# An antibody Fv against a helix-and-strand site on a phage protein

The site posed a problem of mixed chemistry: polar helices lay beside strands on which exposed leucines sat among acidic and basic side chains. A binder had to cover the greasy patches without stranding the charges between them. The target was a phage protein from Enterobacteriaceae, and the binder was an antibody Fv.

Target sequence: MEQHTFRLPLDGIDAQDKQQLSQLITRHAAIFERFVMSEFPDDRRYAYQPESFEILSLDDKQFTFRCLTHYFEPCCDRNMHDEHQYTVAYSREGDALVITLDETPWEVV

Starting heavy (VH) and light (VL) chains: VH: QVQLKESGPGLVAPSQSLSITCTVSGFSLTDYYVNWVRQPPGKGLEWLGMIYPGGFTSYNSALKSRLSISKDNSKSQVFLKMNSLHTDDTARYYCARSVLVAFDYWGQGTTLTVSS VL: DIQMTQSPASLSASVGETVTITCRASGNIDNLVAWYQQKQGKSPQLLVYYADNLEDGVPSRFSGSGSGTQYSLKINSLQPEDFGSYYCQHSYGLQRTFGGGTKLEIK

Structure prediction before any mutation:
């Protein structure tokens, strides 16, 4: 189990303001790289695209986001993007938004 | 206060290119998405495309080959370019801000007429 | 691409009545629906997002509902200032698509 807990400073943001929370999380889109890439362990053809990060919904306990991965293979003439959607829990601890991600690499079962 | 304002050429000949600028104030382009939407006279709304805070773009599938959206975060400007104009591209062009996938603030729009 | 079919195209009602406008998506859009009001000669204004969340400053007589492929905007106790055009819009995937619009006229 490879879990990582991220603490995002609220810096005066109202934790009840969905729009401001969405913006805070979006500014930290890079933290999701290992979480998103966990399903492609050791596959250098895939790369996470944090600039494509978009929060679709957010409530008091969780949010849902969409992002892209870029697939490149030398035999292909076109850039390929795959869309992914995830629902992630969050909480508040003091002046921080707390997100715990399961970054465990996927295995064939 | 959040504001968006479109500026463009007004009248353009067929086959030429359109360039419209959306100037924003009251928010940062690194925090919000900006969308382009048009409305032909007496008709409904048509989404053209968007640019993400991080610079990713997506486009209306039917128009993608003719569209380009870019921005300059430091100047608070978003740019729409459309190539190979037809008379059917005559419309009012809006830019609109979004977060949580809804368009909460719109510019007043700018009219483009494509006529020979 | 997912299409939005909005109905009715036009609607007449009296002040005080309740009206409902519907949108049907050609595939599941996971509540990623917004509703807009556009008065003649003006820019659209957001009313509802994520199917049923009312935008701040919008009167409580407006409400959204629905799930899956079918969504509705309801206006209770219609007021004279409510006339104009209404649009639904999905934001599923990388596309955004508006419905064809509903022109609401007050009798």
């Amino acid at each position: 189990m490879e879990q990582h807990t991220f603490r995002l400073p609220l810096d005066g943001i109202d934790a009840q303001d969905k729009q401001q929370l969405s913006q805070l999380i979006t500014r930290h889109a890079a933290i999701f790289e290992r979480f998103v890439m966990s399903e492609f362990p050791d596959d250098r053809r895939y790369a996470y695209q944090p600039e494509s990060f978009e929060i679709l919904s957010l409530d008091d306990k969780q949010f849902t986001f969409r992002c892209l991965t870029h697939y490149f293979e030398p035999c292909c003439d076109r850039n390929m993007h795959d869309e992914h959607q995830y629902t992630v829990a969050y909480s508040r601890e003091g002046d921080a938004l707390v997100i715990t991600l399961d970054e465990t690499p996927w295995e064939v079962v | 206060q959040v504001q968006l304002k479109e500026s463009g050429p007004g009248l353009v000949a067929p086959s030429q290119s359109l360039s419209i600028t959306c100037t924003v104030s009251g928010f940062s382009l690194t925090d919000y998405y900006v969308n382009w939407v048009r409305q032909p006279p007496g008709k409904g709304l048509e989404w053209l495309g968007m640019i993400y805070p991080g610079g990713f773009t997506s486009y209306n599938s039917a128009l993608k080959s003719r569209l380009s959206i870019s921005k300059d975060n430091s100047k608070s400007q978003v740019f729409l370019k459309m190539n190979s104009l037809h008379t059917d591209d005559t419309a009012r062009y809006y830019c609109a801000r979004s977060v949580l996938v809804a368009f909460d603030y719109w510019g007043q729009g700018t009219t483009l007429t494509v006529s020979s | 691409d997912i299409q939005m079919t909005q109905s009715p195209a036009s609607l007449s009602a009296s002040v005080g009545e309740t009206v409902t406008i519907t949108c049907r998506a050609s595939g599941n859009i996971d509540n990623l629906v917004a509703w807009y009001q556009q008065k003649q000669g003006k820019s659209p204004q957001l009313l509802v997002y994520y199917a049923d969340n009312l935008e701040d400053g919008v009167p409580s007589r407006f409400s959204g509902s629905g799930s899956g492929t079918q969504y509705s905007l309801k206006i209770n106790s219609l007021q004279p200032e409510d006339f104009g055009s209404y649009y639904c819009q999905h934001s599923y995937g990388l596309q955004r698509t508006f419905g064809g619009g509903t022109k609401l006229e007050i009798k």

All structures and effects were computed, and none was measured by experiment. Numbering runs sequentially along each chain, not by an antibody scheme. Each step was compared with the baseline, the best design up to that point.

## CDR-H1 and the neighbouring loops

As a result of heavy Tyr32→Phe + light Tyr92→Phe + light Gly93→Pro, predicted affinity fell sharply. Heavy Tyr32 had lain against target Gln19 and Gln23, hydrogen-bonding to the latter, and the light Gly93 backbone had bonded to target Arg66. Losing a hydroxyl or stiffening the loop may have mattered, but no reliable pose emerged to show which.

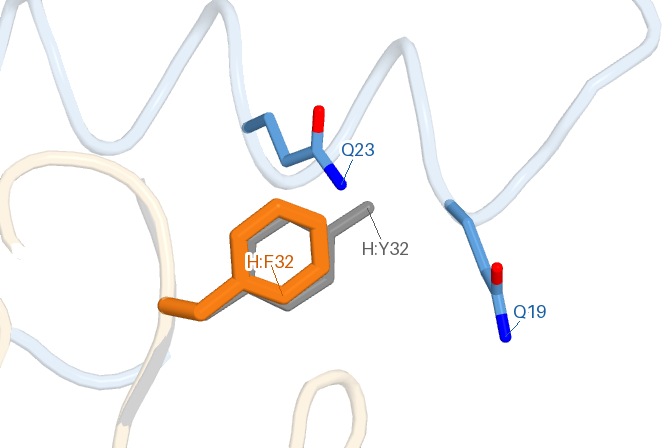
Heavy Tyr32→Phe beside target Gln19 and Gln23, with the old side chain gray, the new one orange and target residues blue. The close-ups each come from a single predicted structure, whose polar contacts are dashed; the text goes by what most predictions agree on, which may be fewer bonds.

In the next step, heavy Phe56→Leu + heavy Val99→Leu + heavy Val101→Thr greatly lowered predicted binding. Heavy Phe56 had covered target Glu51, Ser52 and Leu68, while heavy Val99 had met target Gln19 and heavy Val101 target Glu54 and Leu56. The variant could not be placed confidently, perhaps because several packing surfaces changed shape together.

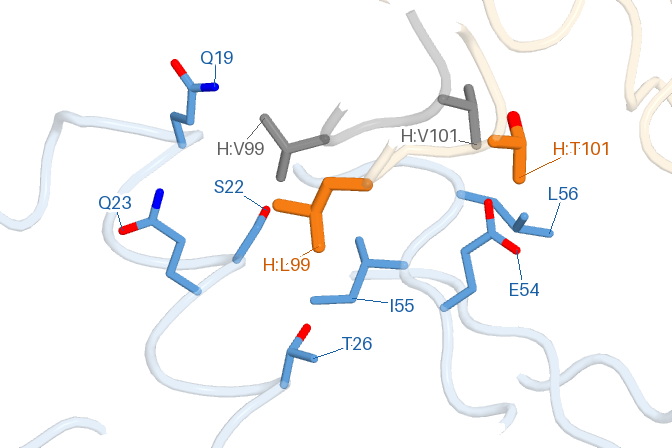
Heavy Val99→Leu and Val101→Thr near target Gln19, Glu54 and Leu56.

Heavy Asp31→Asn + heavy Met50→Tyr was predicted to be strongly affinity-reducing, and left the pose uncertain. The amide removed the charge behind a salt bridge to target Arg27. The tyrosine may have crowded a spot where methionine had only grazed target Glu54.

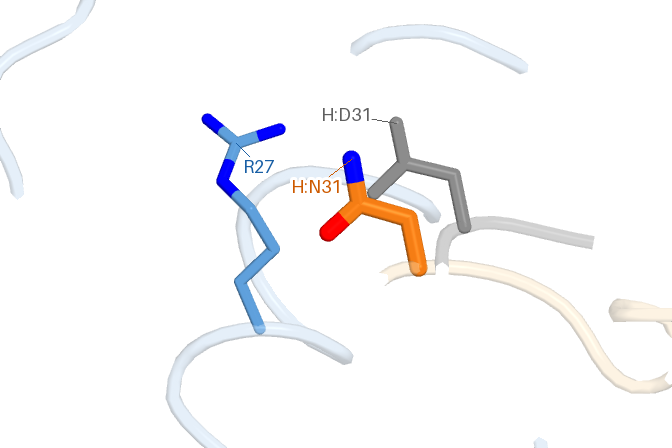
Heavy Asp31→Asn beside target Arg27.

## The CDR-H2 side and the rim

With heavy Gly54→Phe + light Asn53→Glu, predicted affinity increased, and this design became the baseline. Heavy Gly54 had scarcely reached target Glu51, whereas the new ring rested on both it and target Thr26. Light Glu53 turned a glancing contact with target Lys18 into a salt bridge. Either addition could explain the gain.

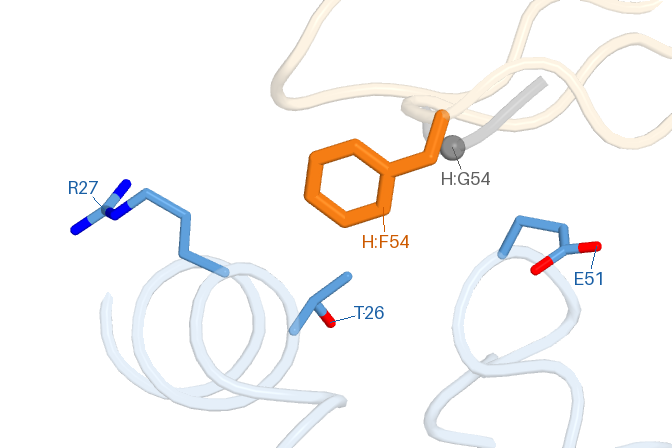
Heavy Gly54→Phe among target Thr26, Arg27 and Glu51.

Here heavy Phe56→Tyr + heavy Arg97→Ile + heavy Val101→His lowered modelled binding steeply, with no dependable pose. Heavy Arg97 had only brushed target Gln19. The other changes put polar groups where hydrocarbon had met target Leu68 and Leu56, which may have been costly.

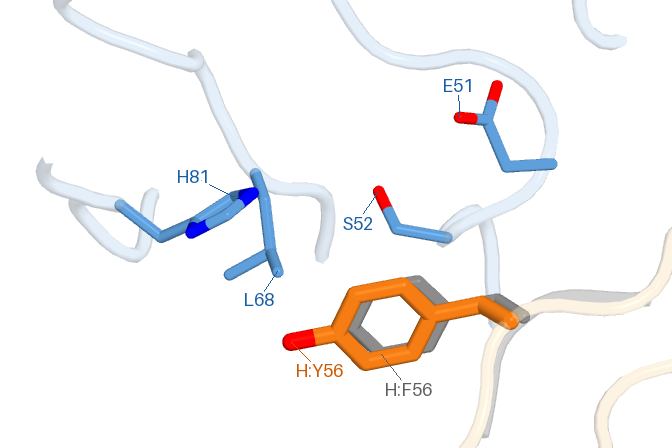
Heavy Phe56→Tyr, overlaid on the baseline pose, near target Glu51, Ser52 and Leu68.

Heavy Tyr33→Met + heavy Val99→Thr + light Arg96→Lys was computed to reduce affinity severely. Heavy Tyr33 had bonded to the backbone of target Phe53 and leaned on target Glu54, the salt-bridge partner of light Arg96. Methionine lacks the hydroxyl and lysine offers fewer hydrogen-bond donors, possibly explaining why the placement became unreliable.

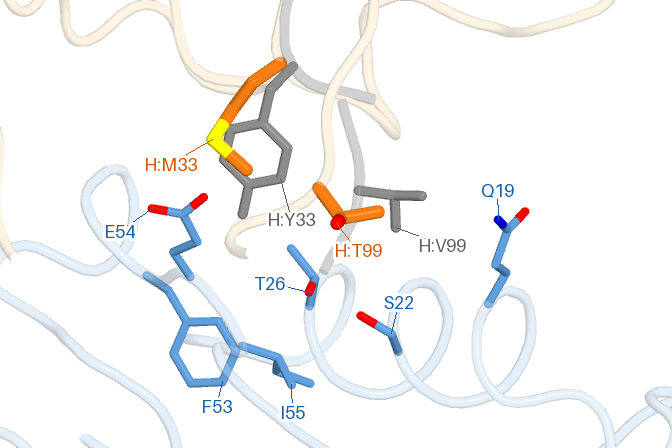
Heavy Tyr33→Met and Val99→Thr, overlaid on the baseline pose, near target Gln19, Phe53 and Glu54.

As a result of heavy Tyr33→Leu + heavy Tyr52→Thr + heavy Phe54→Met, expected affinity dropped far below the baseline. Heavy Tyr52 had rested on target Ser52 and hydrogen-bonded to target Glu54 and Arg66. The model found no convincing arrangement, and threonine was probably too short to keep those bonds.

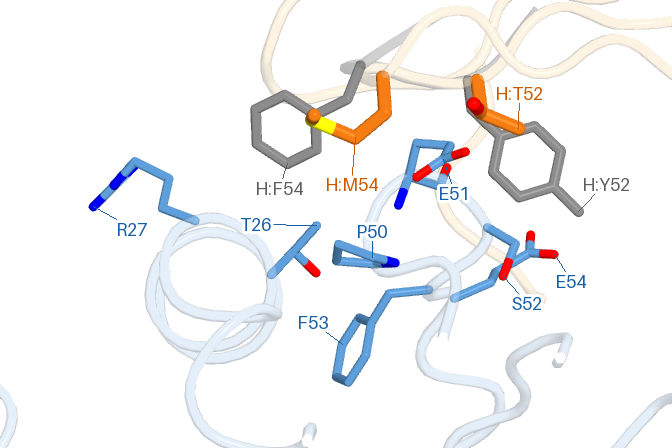
Heavy Phe54→Met and Tyr52→Thr, overlaid on the baseline pose, near target Thr26, Glu51, Ser52 and Glu54.

## The light chain and the target strands

Light Asp30→Arg + light Leu32→Thr + light Arg96→Tyr greatly weakened predicted binding and left the complex ill-defined. Light Asp30 had hardly met target Gln85, but light Leu32 had covered target Leu56. Shrinking that cover and removing the charge paired with target Glu54 were both plausible causes.

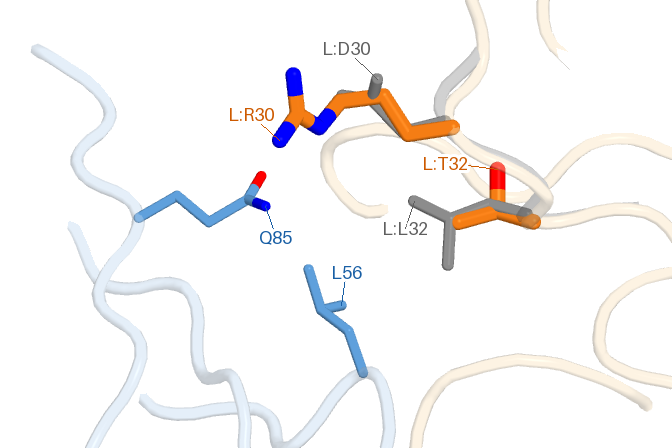
Light Asp30→Arg and Leu32→Thr, overlaid on the baseline pose, near target Leu56 and Gln85.

Heavy Phe54→Asn + light Tyr92→Phe + light Gly93→Thr was predicted to be affinity-enhancing and became the baseline. Heavy Asn54 gave up target Thr26 but stayed against target Glu51 and bonded to its backbone. Light position 92, previously without a steady contact, now lay on target Gln85 and made backbone hydrogen bonds to it and to target Arg66. Light Thr93 kept the backbone bond to that arginine.

Elsewhere, heavy Asp31 traded its salt bridge with target Arg27 for a backbone bond to target Gln23. Heavy Tyr32 left target Gln23 and bonded to target Gln19, which heavy Leu100 also reached. This suggested a resettling of the interface that could not be credited to one change.

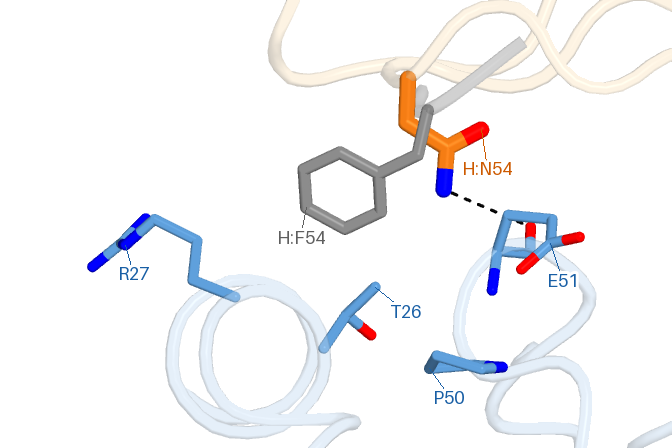
Heavy Phe54→Asn near target Thr26, Pro50 and Glu51.

With heavy Asp104→Ser + light Ser91→Asp + light Arg96→Phe, computed affinity decreased steeply and no trustworthy pose remained. Heavy Asp104 had only skimmed target Gln19, and light Ser91 had bonded to target Arg66 through its backbone. Adding an acid while removing the arginine may have left target Glu54 facing an unfavourable charge.

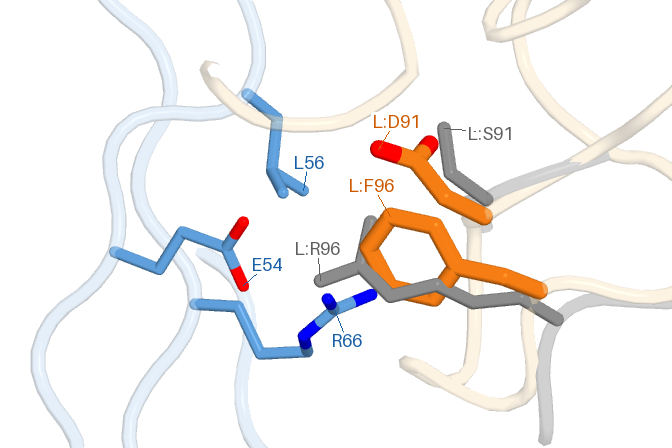
Light Ser91→Asp and Arg96→Phe, overlaid on the baseline pose, near target Glu54, Leu56 and Arg66.

Here heavy Tyr33→Phe + heavy Asn54→Lys + light Asn31→Lys sharply lowered expected binding, and the binder's position became doubtful. Heavy Tyr33 had lain on target Glu54, while light Asn31 had no stable partner. Lysine might seem suited to target Glu51, but it replaced the amide at a position bonded to that residue's backbone.

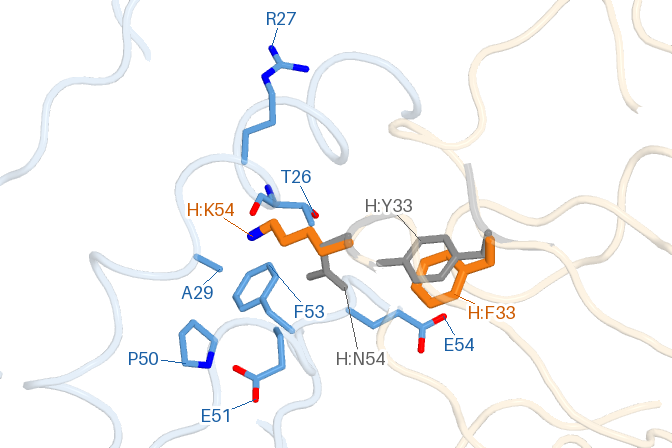
Heavy Asn54→Lys and Tyr33→Phe, overlaid on the baseline pose, near target Glu51, Phe53 and Glu54.

Light Ser91→Met + light Thr93→Met was modelled as strongly affinity-reducing, without a credible pose. Both positions had held target Arg66 through their backbones. Methionine has the same backbone groups, so the long side chains may instead have displaced the loop.

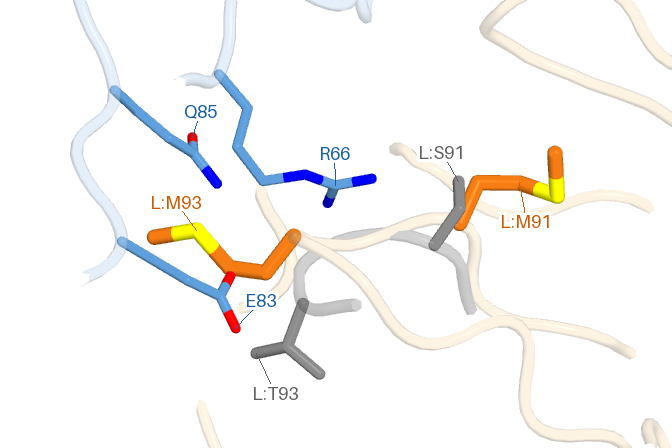
Light Thr93→Met and Ser91→Met, overlaid on the baseline pose, near target Arg66, Glu83 and Gln85.

## CDR-H3 and its surroundings

As a result of heavy Tyr52→Lys + heavy Val99→Leu + heavy Asp104→Lys, predicted affinity fell a long way. The changes removed the ring over target Ser52, and added bulk and reversed a charge beside target Gln19. With the geometry unresolved, their effects could not be separated.

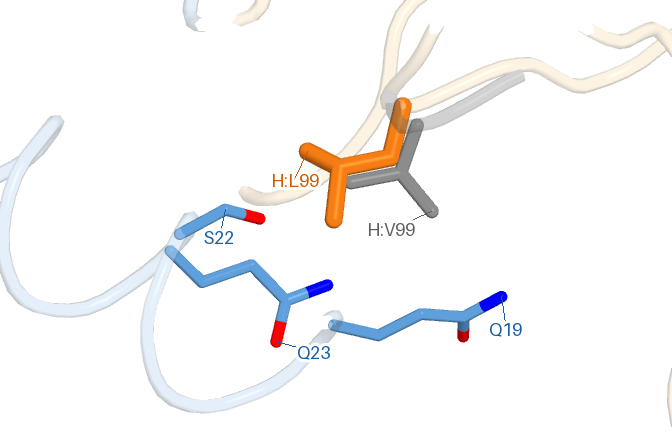
Heavy Val99→Leu, overlaid on the baseline pose, near target Gln19, Ser22 and Gln23.

Heavy Ser58→Thr + heavy Val101→Ala + light Asn31→Lys raised predicted binding, giving a new baseline. Heavy Ala101 kept target Leu56 but no longer met target Glu54, and heavy Leu100 lost target Ile55. Heavy position 58 and light position 31 had no steady partner before or after. The contacts did not explain the gain.

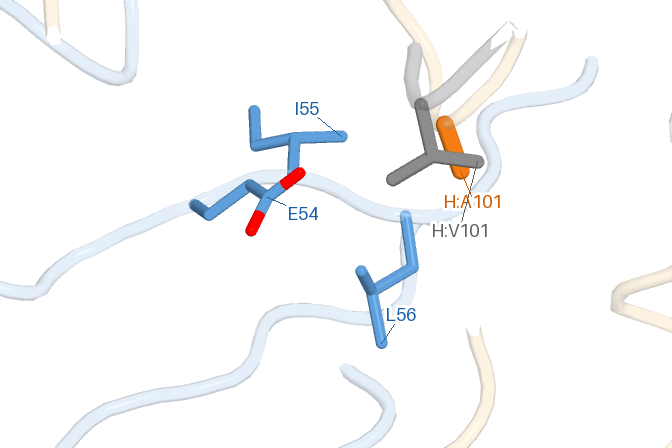
Heavy Val101→Ala beside target Glu54, Ile55 and Leu56.

Heavy Leu100→Glu + heavy Asp104→Glu + light Leu94→Thr was computed to be severely affinity-reducing, and the pose was unreliable. Heavy Leu100 had nestled among target Lys18, Gln19, Ser22 and Ser57, where burying a charge would probably be costly. Heavy Asp104 had bonded to target Gln19. Light Leu94 had covered target Arg66, Leu68 and Glu83, with a backbone bond to the glutamate.

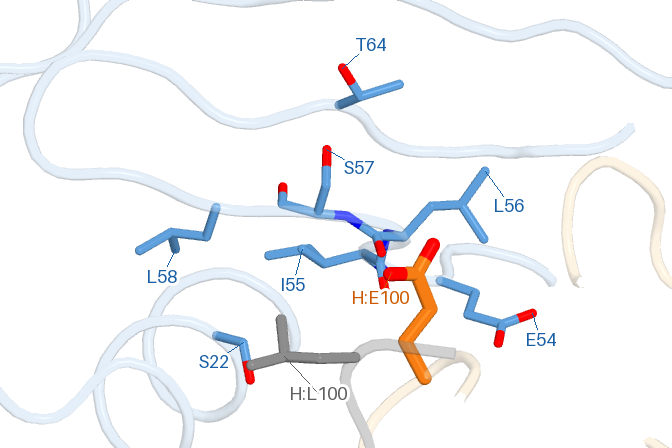
Heavy Leu100→Glu, overlaid on the baseline pose, near target Ser22, Ile55 and Ser57.

With heavy Tyr33→His + light Glu53→Asp + light Arg96→Glu, modelled affinity decreased greatly and no clear binding mode emerged. The salt-bridge partner of target Glu54 became a like charge, and the ring beside it shrank. The shorter aspartate may also have struggled to reach target Lys18.

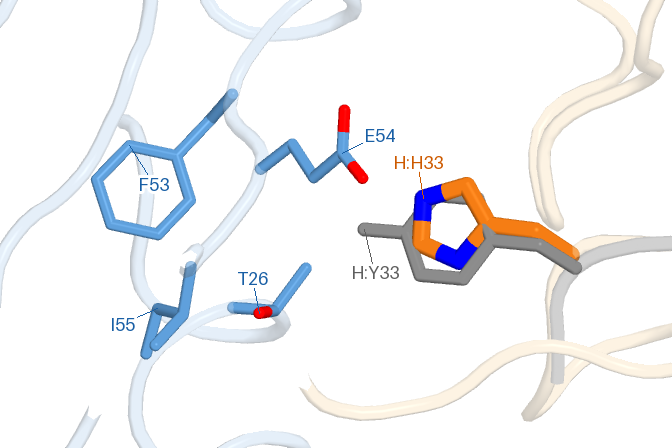
Heavy Tyr33→His, overlaid on the baseline pose, near target Phe53 and Glu54.

Here heavy Tyr32→Phe + heavy Leu100→His markedly lowered predicted binding, leaving the placement in doubt. Phenylalanine lacked the hydroxyl for the bond to target Gln19, and a flat, polar histidine may have fitted the leucine's niche poorly.

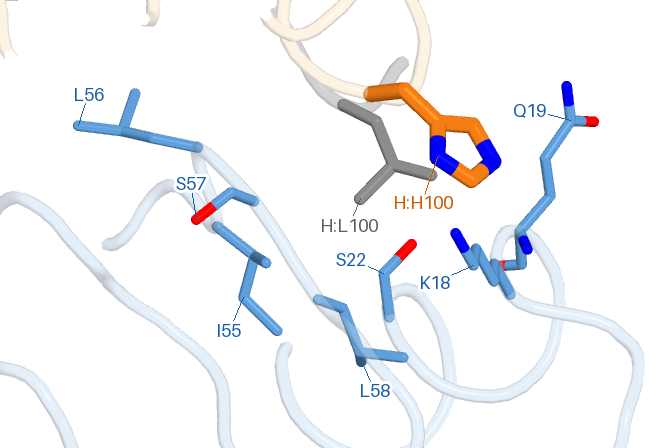
Heavy Leu100→His, overlaid on the baseline pose, among target Lys18, Gln19, Ser22 and Ser57.

Heavy Phe56→Leu + heavy Leu100→Asn was predicted to be strongly affinity-reducing, although a pose was retained. Heavy Leu56 kept only target Ser52, losing target Glu51 and Leu68, and light Leu94 also lost that leucine. Heavy Asn100 exchanged broad packing for a hydrogen bond to target Ser22, while heavy Tyr33 regained its bond to the target Phe53 backbone. The new bonds apparently did not repay the lost packing.

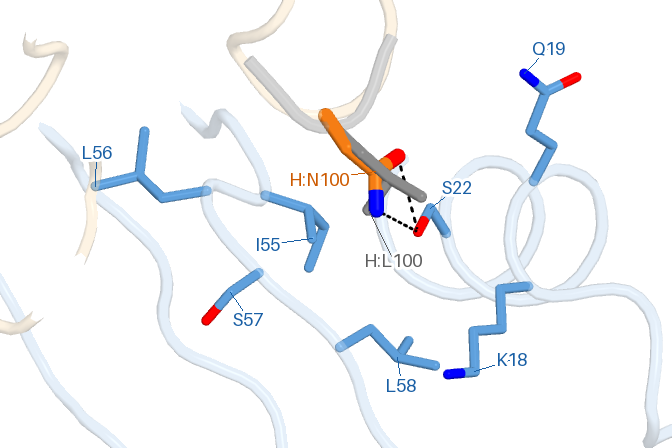
Heavy Leu100→Asn among target Lys18, Gln19, Ser22 and Ser57.

## The whole interface

The best design carried heavy Gly54→Asn + Ser58→Thr + Val101→Ala and light Asn31→Lys + Asn53→Glu + Tyr92→Phe + Gly93→Thr. Its interface was modelled confidently, and its predicted binding was far better than that of the start.

Final sequences: VH: QVQLKESGPGLVAPSQSLSITCTVSGFSLTDYYVNWVRQPPGKGLEWLGMIYPNGFTTYNSALKSRLSISKDNSKSQVFLKMNSLHTDDTARYYCARSVLAAFDYWGQGTTLTVSS VL: DIQMTQSPASLSASVGETVTITCRASGNIDKLVAWYQQKQGKSPQLLVYYADELEDGVPSRFSGSGSGTQYSLKINSLQPEDFGSYYCQHSFTLQRTFGGGTKLEIK

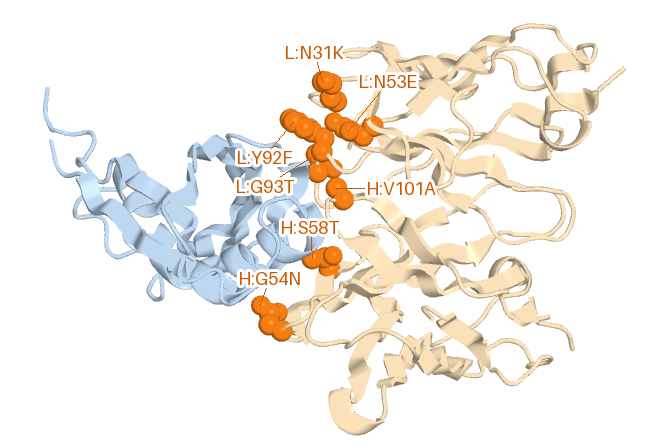
The final complex, with the target pale blue, the binder pale orange and side chains that differ from the start as orange spheres.

## What the target wanted

Because changes always came in groups, the preferences at single positions remained inferences. The predictions favoured hydrophobic packing even against polar neighbours: heavy Leu100 between target helix and strand, heavy Phe56 and light Leu94 over target Leu68, and light Leu32 with a small heavy Ala101 on target Leu56. They also favoured keeping heavy Tyr33 on target Glu54 and heavy Tyr52 on target Ser52, with heavy Tyr32, Val99 and Asp104 around target Gln19.

The favoured charge pairs were light Arg96 with target Glu54, despite the nearby target Arg66, and light Glu53 with target Lys18. That arginine was held by the backbone of light Ser91, Phe92 and Thr93, and heavy Asn54 bonded to the target Glu51 backbone.

The predictions argued against polar replacements for heavy Leu100, removing the heavy-chain aromatics at 33, 52 and 56, replacing light Arg96, and putting long side chains at light 91 and 93.